Q: The target is a DUF1801 domain-containing protein from Anaerolineae: MSEKTQEVDEYLENLAPERQAALAKLRSLVFEVTPDAVETMKYRMPTYEYGDGVLCAFASQKHYMSLYMDTDIVEKHREELTGLSIGKSCIRFKKMDQLPLDTIKRMLEETAQMRRSAV

The starting binder is a nanobody, numbered sequentially: DVQLVESGGGLVQAGGSLGLSCAASGTTFDFIVVGWYRQAPGKQREMVATSIDPDSTNYADSAKGRFTISRDNAKNTVYLQMNSLKPEDTAVYYCNYDNLGRPRGDSNYWGQGTQVTVSS

Co-folded model of the target and the binder:
Amino acid sequence: MSEKTQEVDEYLENLAPERQAALAKLRSLVFEVTPDAVETMKYRMPTYEYGDGVLCAFASQKHYMSLYMDTDIVEKHREELTGLSIGKSCIRFKKMDQLPLDTIKRMLEETAQMRRSAV
Amino acid sequence: DVQLVESGGGLVQAGGSLGLSCAASGTTFDFIVVGWYRQAPGKQREMVATSIDPDSTNYADSAKGRFTISRDNAKNTVYLQMNSLKPEDTAVYYCNYDNLGRPRGDSNYWGQGTQVTVSS
């Protein structure tokens, strides 16, 4: 059973409207893919855990928003994320329409499968 | 094998400065969050500073304004600059790498620690 936390609610409420809407959409997508994900605040950012690890985390930074995902999954999908600033596990974006949401959803689904299949 | 090696510790007078470094080696890991923690005798280990990326840093209240965490990707090294040191900063300082993009057991690494002693 997933449970949205007050700490993440407050984090989002303190953001500018555009960023609040963008990160709330990512939050919703996480729970759509993995209803049993555990939501926490880690390193002052919303963090989502499932199975044997983290599914993703995201944050509003000074000049961009960042989405952190599994290193292998980011590398697998790198060519589908063109036009974005991408590190080994970090996807940076300024507006929600820069993220290919169908790709992000698949990445979350694949990550969830990896974290669960450790059984 | 991943290894984290701290250096730069030592004895310094109150009001002085010290720079710590932590070099990572033996890894194909993508480090997401780097941090410095410290443990004084008889106390629990506590966070001093963490950095998620260049613009996202966190400091303990006791470190704000005096300590600065930074990283150098070319050297695979993280630093802690400590200024205006006080006797209560005396502790073993540990670096930590936490790659949130990896499963548990392969995400979190600690260095061996370096002693910082601040004399009055």

A: All structures and effects on binding here come from computation, with no experiment behind them.

Q: The first step is Val33→Thr with Asp55→Glu. The binder's Val33 rests on target Tyr43, while Asp55 grazes target Gln61, His63 and Tyr64. Is the pair predicted to bind better?

A: No, worse, so the starting design remains the template. Thr33 still meets Tyr43, and Glu55 lies against Tyr64. A hydroxyl may suit the aromatic neighbour less than valine's methyl, though either mutation could be responsible.

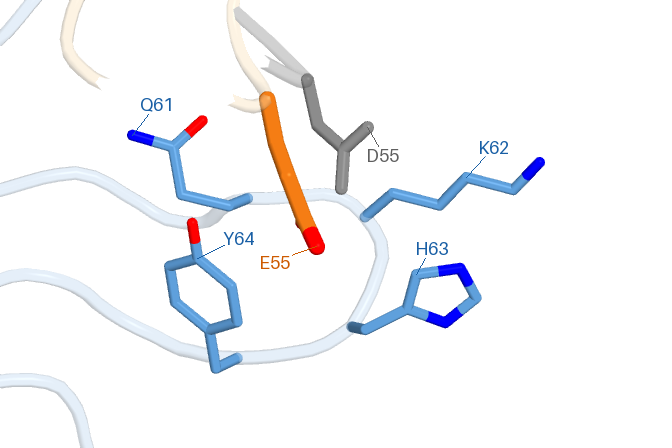
Asp55→Glu near target Gln61, His63 and Tyr64, with the old side chain gray, the new one orange and target residues blue. The close-ups each come from a single predicted structure, whose polar contacts are dashed; only those that persist from model to model count as bonds in the text.

Q: Binder Ile52 packs against target Tyr43, Met45 and Tyr68, and binder Asp53 hydrogen-bonds to Tyr64 and Tyr68. After Ile52→Phe and Asp53→Leu, is binding modelled as more or less avid?

A: Less avid, it seems. Phe52 touches only Tyr43. Leu53 bonds to Tyr68 through its backbone, but its nonpolar side chain cannot bond to Tyr64. Both losses probably matter.

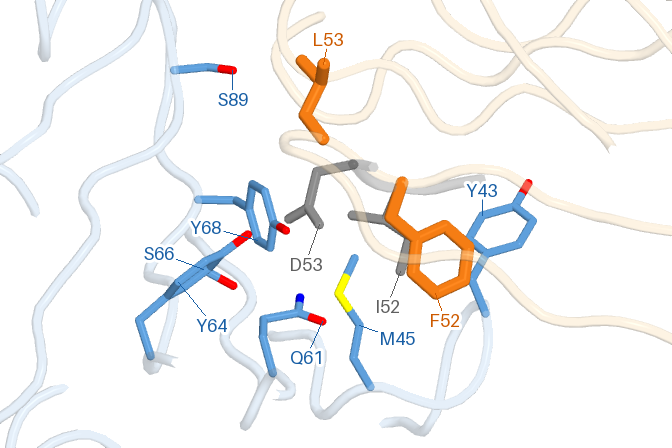
Ile52→Phe and Asp53→Leu among target Tyr43, Met45, Tyr64 and Tyr68.

Q: Binder Asp30 touches target Lys88 and hydrogen-bonds to Ser89, and binder Arg102 forms a salt bridge with target Asp72. What is the computed verdict on Asp30→Gln with Arg102→Asp?

A: Strongly unfavourable; predicted binding drops sharply. The variant cannot be placed reliably, so its contacts are unknown. Repulsion between the new aspartate and Asp72 is one plausible cause.

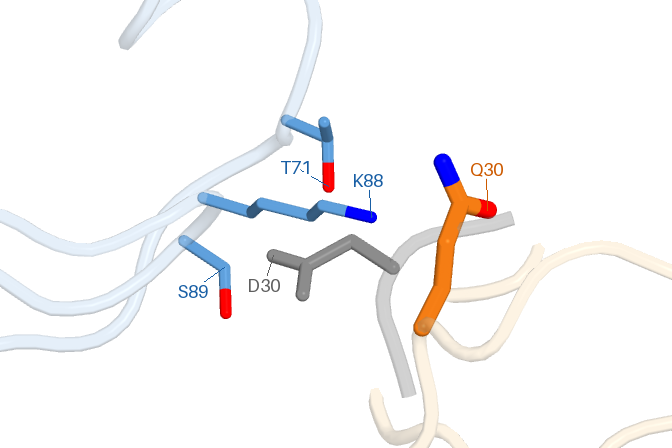
Asp30→Gln beside target Lys88 and Ser89.

Q: Binder Asn58 touches and hydrogen-bonds to target Arg44, near Ile52 on its hydrophobic patch. What affinity change is expected from Ile52→Val with Asn58→Tyr?

A: An increase, making this the template. Val52 keeps target Met45 and bonds to Tyr68 through its backbone, while Tyr58 lies against both Tyr43 and Arg44. Binder Phe31 also gains contact with target Gly87 and Arg92. The smaller valine may leave room for a ring that covers more of the target.

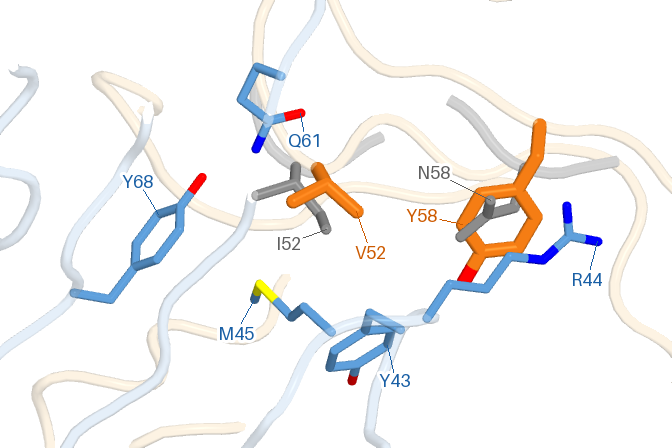
Ile52→Val and Asn58→Tyr near target Tyr43, Arg44, Met45 and Tyr68.

Q: Binder Phe31 sits on target Ile86, Gly87, Cys90 and Arg92. Binder Arg104 pairs with target Glu49, bonds to the backbone of Gly51 and Asp52, and touches Gly53. Do Phe31→Gln and Arg104→Asn reduce predicted binding?

A: Yes, they reduce it. Gln31 keeps Cys90 and Arg92 and adds hydrogen bonds to target Ser85 and Gly87, but Asn104 finds no lasting partner. Losing arginine's reach and charge at this acidic patch is the likelier cost.

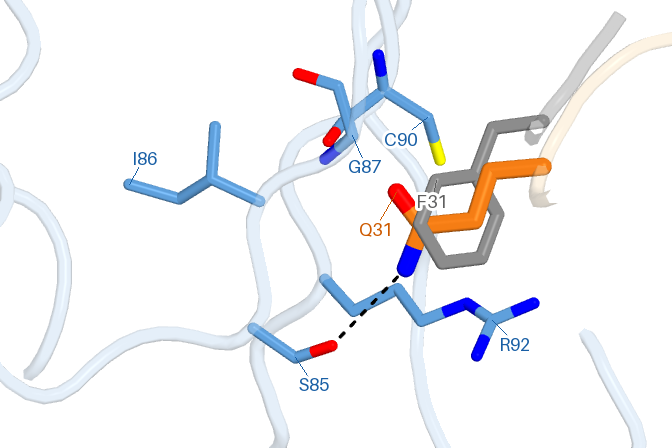
Phe31→Gln beside target Ser85, Gly87, Cys90 and Arg92.

Q: Binder Tyr58 covers target Tyr43 and Arg44, while binder Asn96 only brushes Tyr43. Should Tyr58→Gln with Asn96→Val count as a predicted gain of binding?

A: No, it is a large loss. Gln58 reaches only Arg44, and Val96 remains peripheral. Binder Ile32 and Val52 pick up target Tyr68, but Phe31 slips off Gly87, Cys90 and Arg92. Removing the ring may unsettle the wider fit.

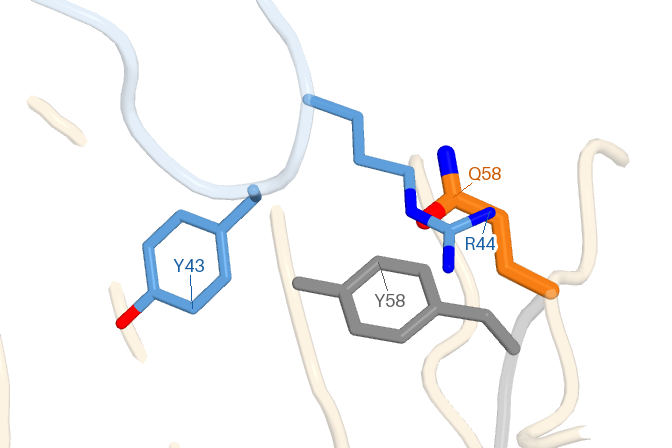
Tyr58→Gln beside target Tyr43 and Arg44.

Q: Binder Phe31 is still on the target's Ile86-to-Arg92 stretch, and binder Asp98 touches and hydrogen-bonds to Tyr43. Is binding predicted to be better with Phe31→Gly and Asp98→Val?

A: Yes, better, and this becomes the template. Gly31 makes only glancing contact, and Val98 packs against Tyr43. Binder Asp30 gains a salt bridge to target Arg92, Val52 reaches Tyr43, and Asp53 meets Gln61. Removing the ring may open the way to Arg92, and valine may suit Tyr43 better than a charge does, but their contributions cannot be separated.

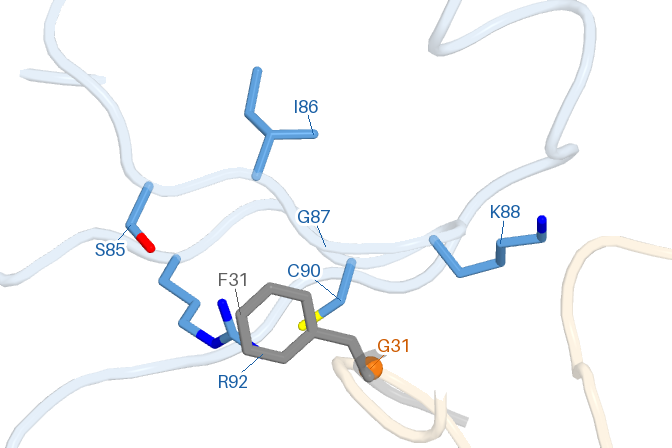
Phe31→Gly near target Gly87, Cys90 and Arg92.

Q: Binder Ile32 leans on target Lys88, and binder Asn99 hydrogen-bonds to Thr71 and Ser89. After Ile32→Val and Asn99→Asp, is the modelled binding more or less avid?

A: Less avid, it seems. Val32 hardly reaches Lys88, and Asp99 exchanges its hydrogen bonds for a salt bridge to that lysine. Binder Val52 and Tyr58 also leave Tyr43. The new charge pair apparently cannot repay these losses.

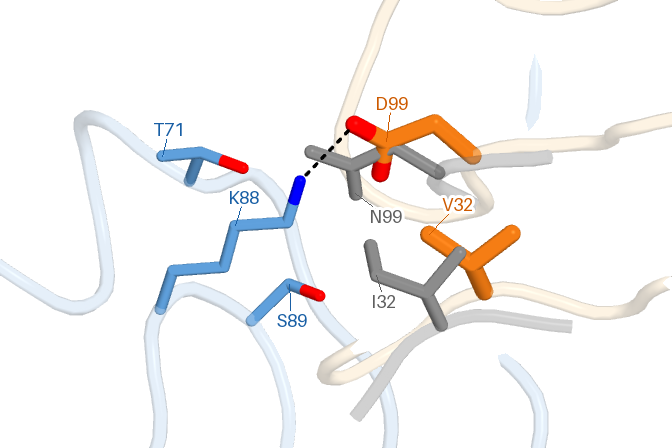
Ile32→Val and Asn99→Asp near target Thr71, Lys88 and Ser89.

Q: Binder Val52 contacts target Tyr43 and Met45, and Tyr58 contacts Tyr43 and Arg44. What verdict do the predictions give Val52→Ile with Tyr58→Leu?

A: Unfavourable; binding goes down. Ile52 keeps only Met45 and Leu58 only Arg44, while binder Ser56 loses its bond to target Gln61. Covering Tyr43 seems to take the right shape as well as hydrophobicity.

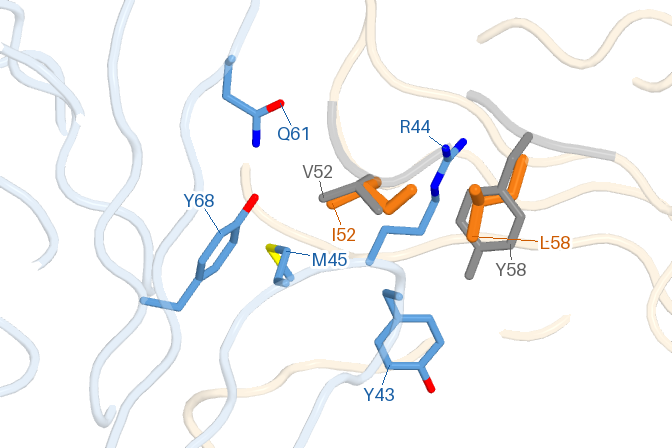
Val52→Ile and Tyr58→Leu near target Tyr43, Arg44 and Met45.

Q: Binder Asp30 pairs with target Arg92 and shares a backbone bond with Lys88, and Ser56 hydrogen-bonds to Gln61. What is the expected affinity change for Asp30→Lys with Ser56→Glu?

A: A large decrease, with no trustworthy bound arrangement to inspect. Lysine would bring positive charge toward Arg92 and Lys88, a likely penalty, though the bulkier Glu56 could also interfere.

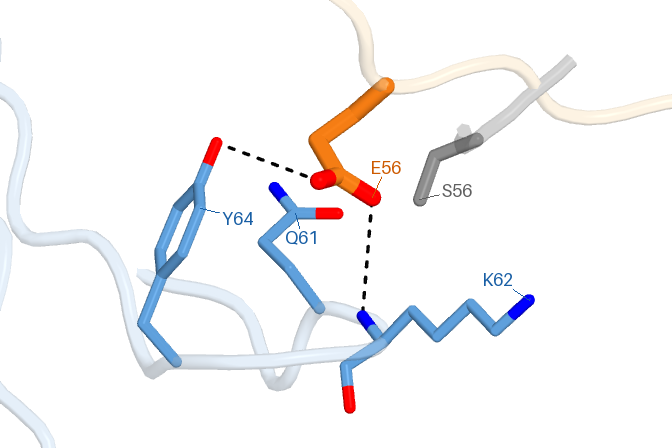
Ser56→Glu near target Gln61, Lys62 and Tyr64.

Q: Binder Asp53 touches target Gln61 and hydrogen-bonds to Tyr64, and Arg104 holds the patch around Glu49. Do Asp53→Trp and Arg104→Leu reduce computed binding?

A: Yes, greatly. Trp53 touches target Cys90 and makes backbone bonds to Gln61 and Tyr68, but loses Tyr64. Leu104 stays on target Asp52 and Gly53 without bonding to Glu49 or Gly51, and binder Asp30 parts from Arg92. The nonpolar replacements probably sacrifice too much polar pairing.

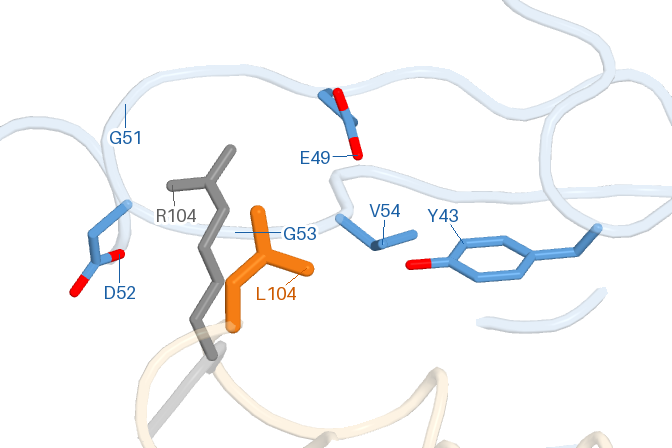
Arg104→Leu beside target Glu49, Gly51, Asp52 and Gly53.

Q: Binder Gly31 skims target Tyr68, Lys88, Cys90 and Arg92, and Val52 rests on Tyr43 and Met45. Is Gly31→Phe with Val52→Ile a predicted gain-of-binding variant?

A: No, it loses heavily. The restored Phe31 has no stable contact, and Ile52 keeps only Met45. Binder Asp30 shifts from Arg92 toward Ser89, and Asp53 loses Gln61 and Tyr64. This suggests that one or both small residues help their neighbours settle into place.

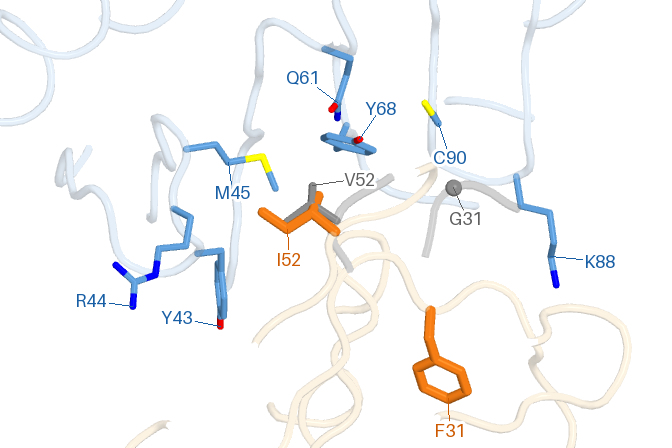
Gly31→Phe and Val52→Ile near target Tyr43, Met45, Tyr68 and Cys90.

Q: Binder Leu100 nestles against target Tyr43, Met45 and Tyr68, while Tyr58 spans Tyr43 and Arg44. Does the model predict better binding with Tyr58→His and Leu100→Val?

A: No, much worse. His58 touches only Arg44, Val100 loses Met45, and binder Val52 moves from Tyr43 to Tyr68. The smaller side chains probably leave this hydrophobic patch underfilled.

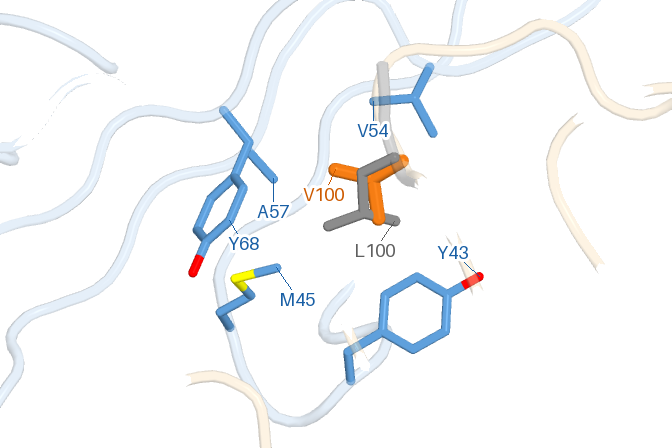
Leu100→Val among target Tyr43, Met45 and Tyr68.

Q: Binder Thr28 just brushes target Lys88, and Phe29 has no consistent target contact. After Thr28→Ile and Phe29→Ile, is predicted binding more or less avid?

A: More avid, it seems, so this is the new template. Ile28 packs against Lys88, plausibly along its hydrocarbon stem, and binder Asp30 gains target Gly87. Ile29 remains off the interface, so any contribution from it is probably indirect.

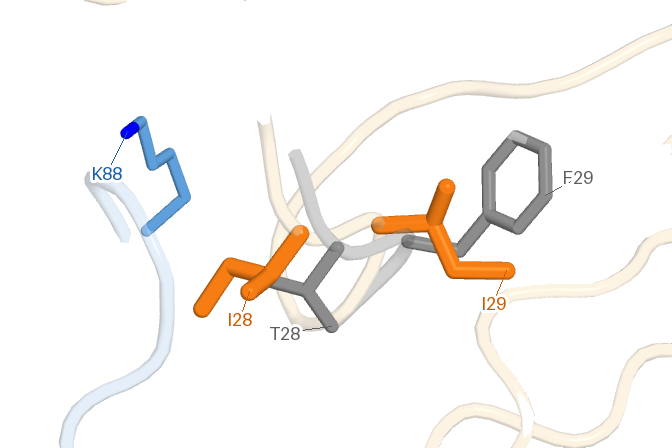
Thr28→Ile and Phe29→Ile near target Lys88.

Q: Binder Val52 touches target Tyr43 and Met45, with a backbone bond to Tyr68, and Tyr58 touches Tyr43 and Arg44. What is the modelled verdict on Val52→Tyr with Tyr58→Phe?

A: Unfavourable; binding falls. Tyr52 keeps its packing partners and bonds to Tyr43's backbone, but loses Tyr68. Binder Phe58 and Val33 both lose Tyr43. The large ring at 52 may displace them, although the missing hydroxyl at 58 could matter too.

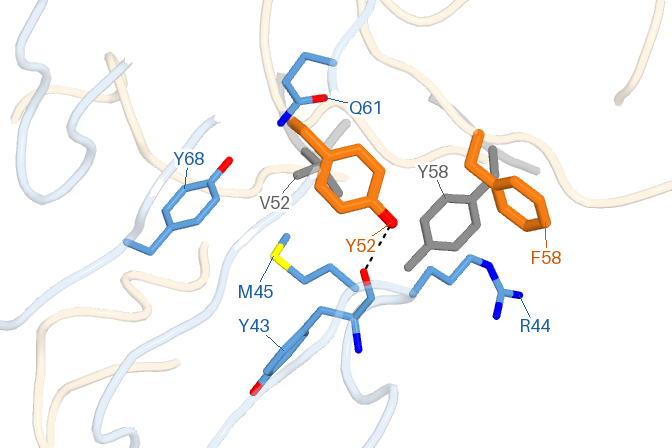
Val52→Tyr and Tyr58→Phe near target Tyr43, Arg44, Met45 and Tyr68.

Q: Binder Leu100 contacts target Tyr43 and Tyr68, and Gly101 hydrogen-bonds to Thr71 through its backbone. What affinity change is expected for Leu100→Ile with Gly101→Ile?

A: A large decrease. Ile100 keeps only Tyr43. Ile101 gives up Thr71, instead touching target Val54, Cys56 and Tyr68 through Asp70, with a backbone bond to Arg115. Binder Pro103 leaves Arg115, and Arg104 loses Glu49 and Gly51. The branched side chains probably reshape CDR3 at the expense of its polar anchors.

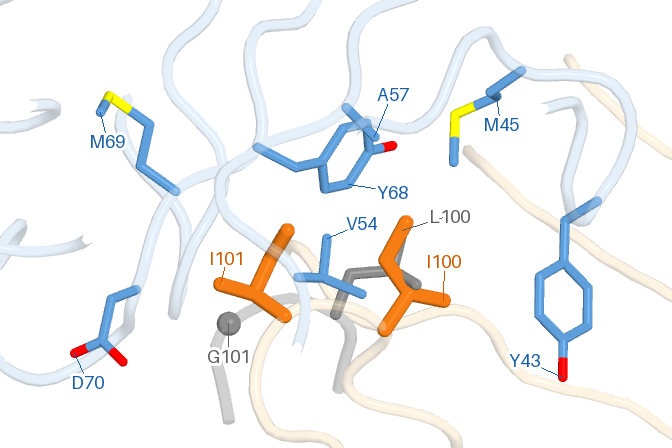
Leu100→Ile and Gly101→Ile among target Tyr43, Val54, Tyr68 and Asp70.

Q: Which design comes out best overall?

A: The one carrying Thr28→Ile, Phe29→Ile, Phe31→Gly, Ile52→Val, Asn58→Tyr and Asp98→Val. It is predicted to bind far better than the start, with a confidently modelled interface.

Its sequence is: DVQLVESGGGLVQAGGSLGLSCAASGTIIDGIVVGWYRQAPGKQREMVATSVDPDSTYYADSAKGRFTISRDNAKNTVYLQMNSLKPEDTAVYYCNYVNLGRPRGDSNYWGQGTQVTVSS

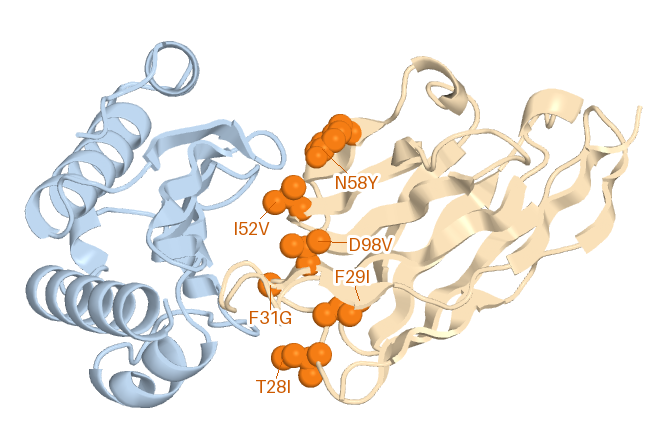
The final complex, with the target pale blue, the binder pale orange and side chains that differ from the start as orange spheres.

Q: What does this target want from a binder?

A: The mutations came in pairs, so preferences at single positions are inferences. The predictions favor close nonpolar packing around target Tyr43, Met45 and Tyr68, supplied by binder Val33, Val52, Val98 and Leu100, with Tyr58 spanning Tyr43 and Arg44. Binder Ile28 and Ile32 provide similar packing against target Lys88.

Around that core, they favor matched charges: binder Asp30 and Asp53 facing target Arg92, Arg102 facing Asp72, and Arg104 facing Glu49. Hydrogen bonds complete the fit, from binder Asp53 to target Tyr64, Ser56 to Gln61, Asn99 to Thr71 and Ser89, and the Gly101 backbone to Thr71.

The changes to avoid, by these predictions, are added bulk at binder positions 31, 52 and 101, smaller side chains at 58 and 100, and removal or reversal of the paired charges. New contacts seem to offer little when they pull neighbouring residues off Tyr43 or break those salt bridges.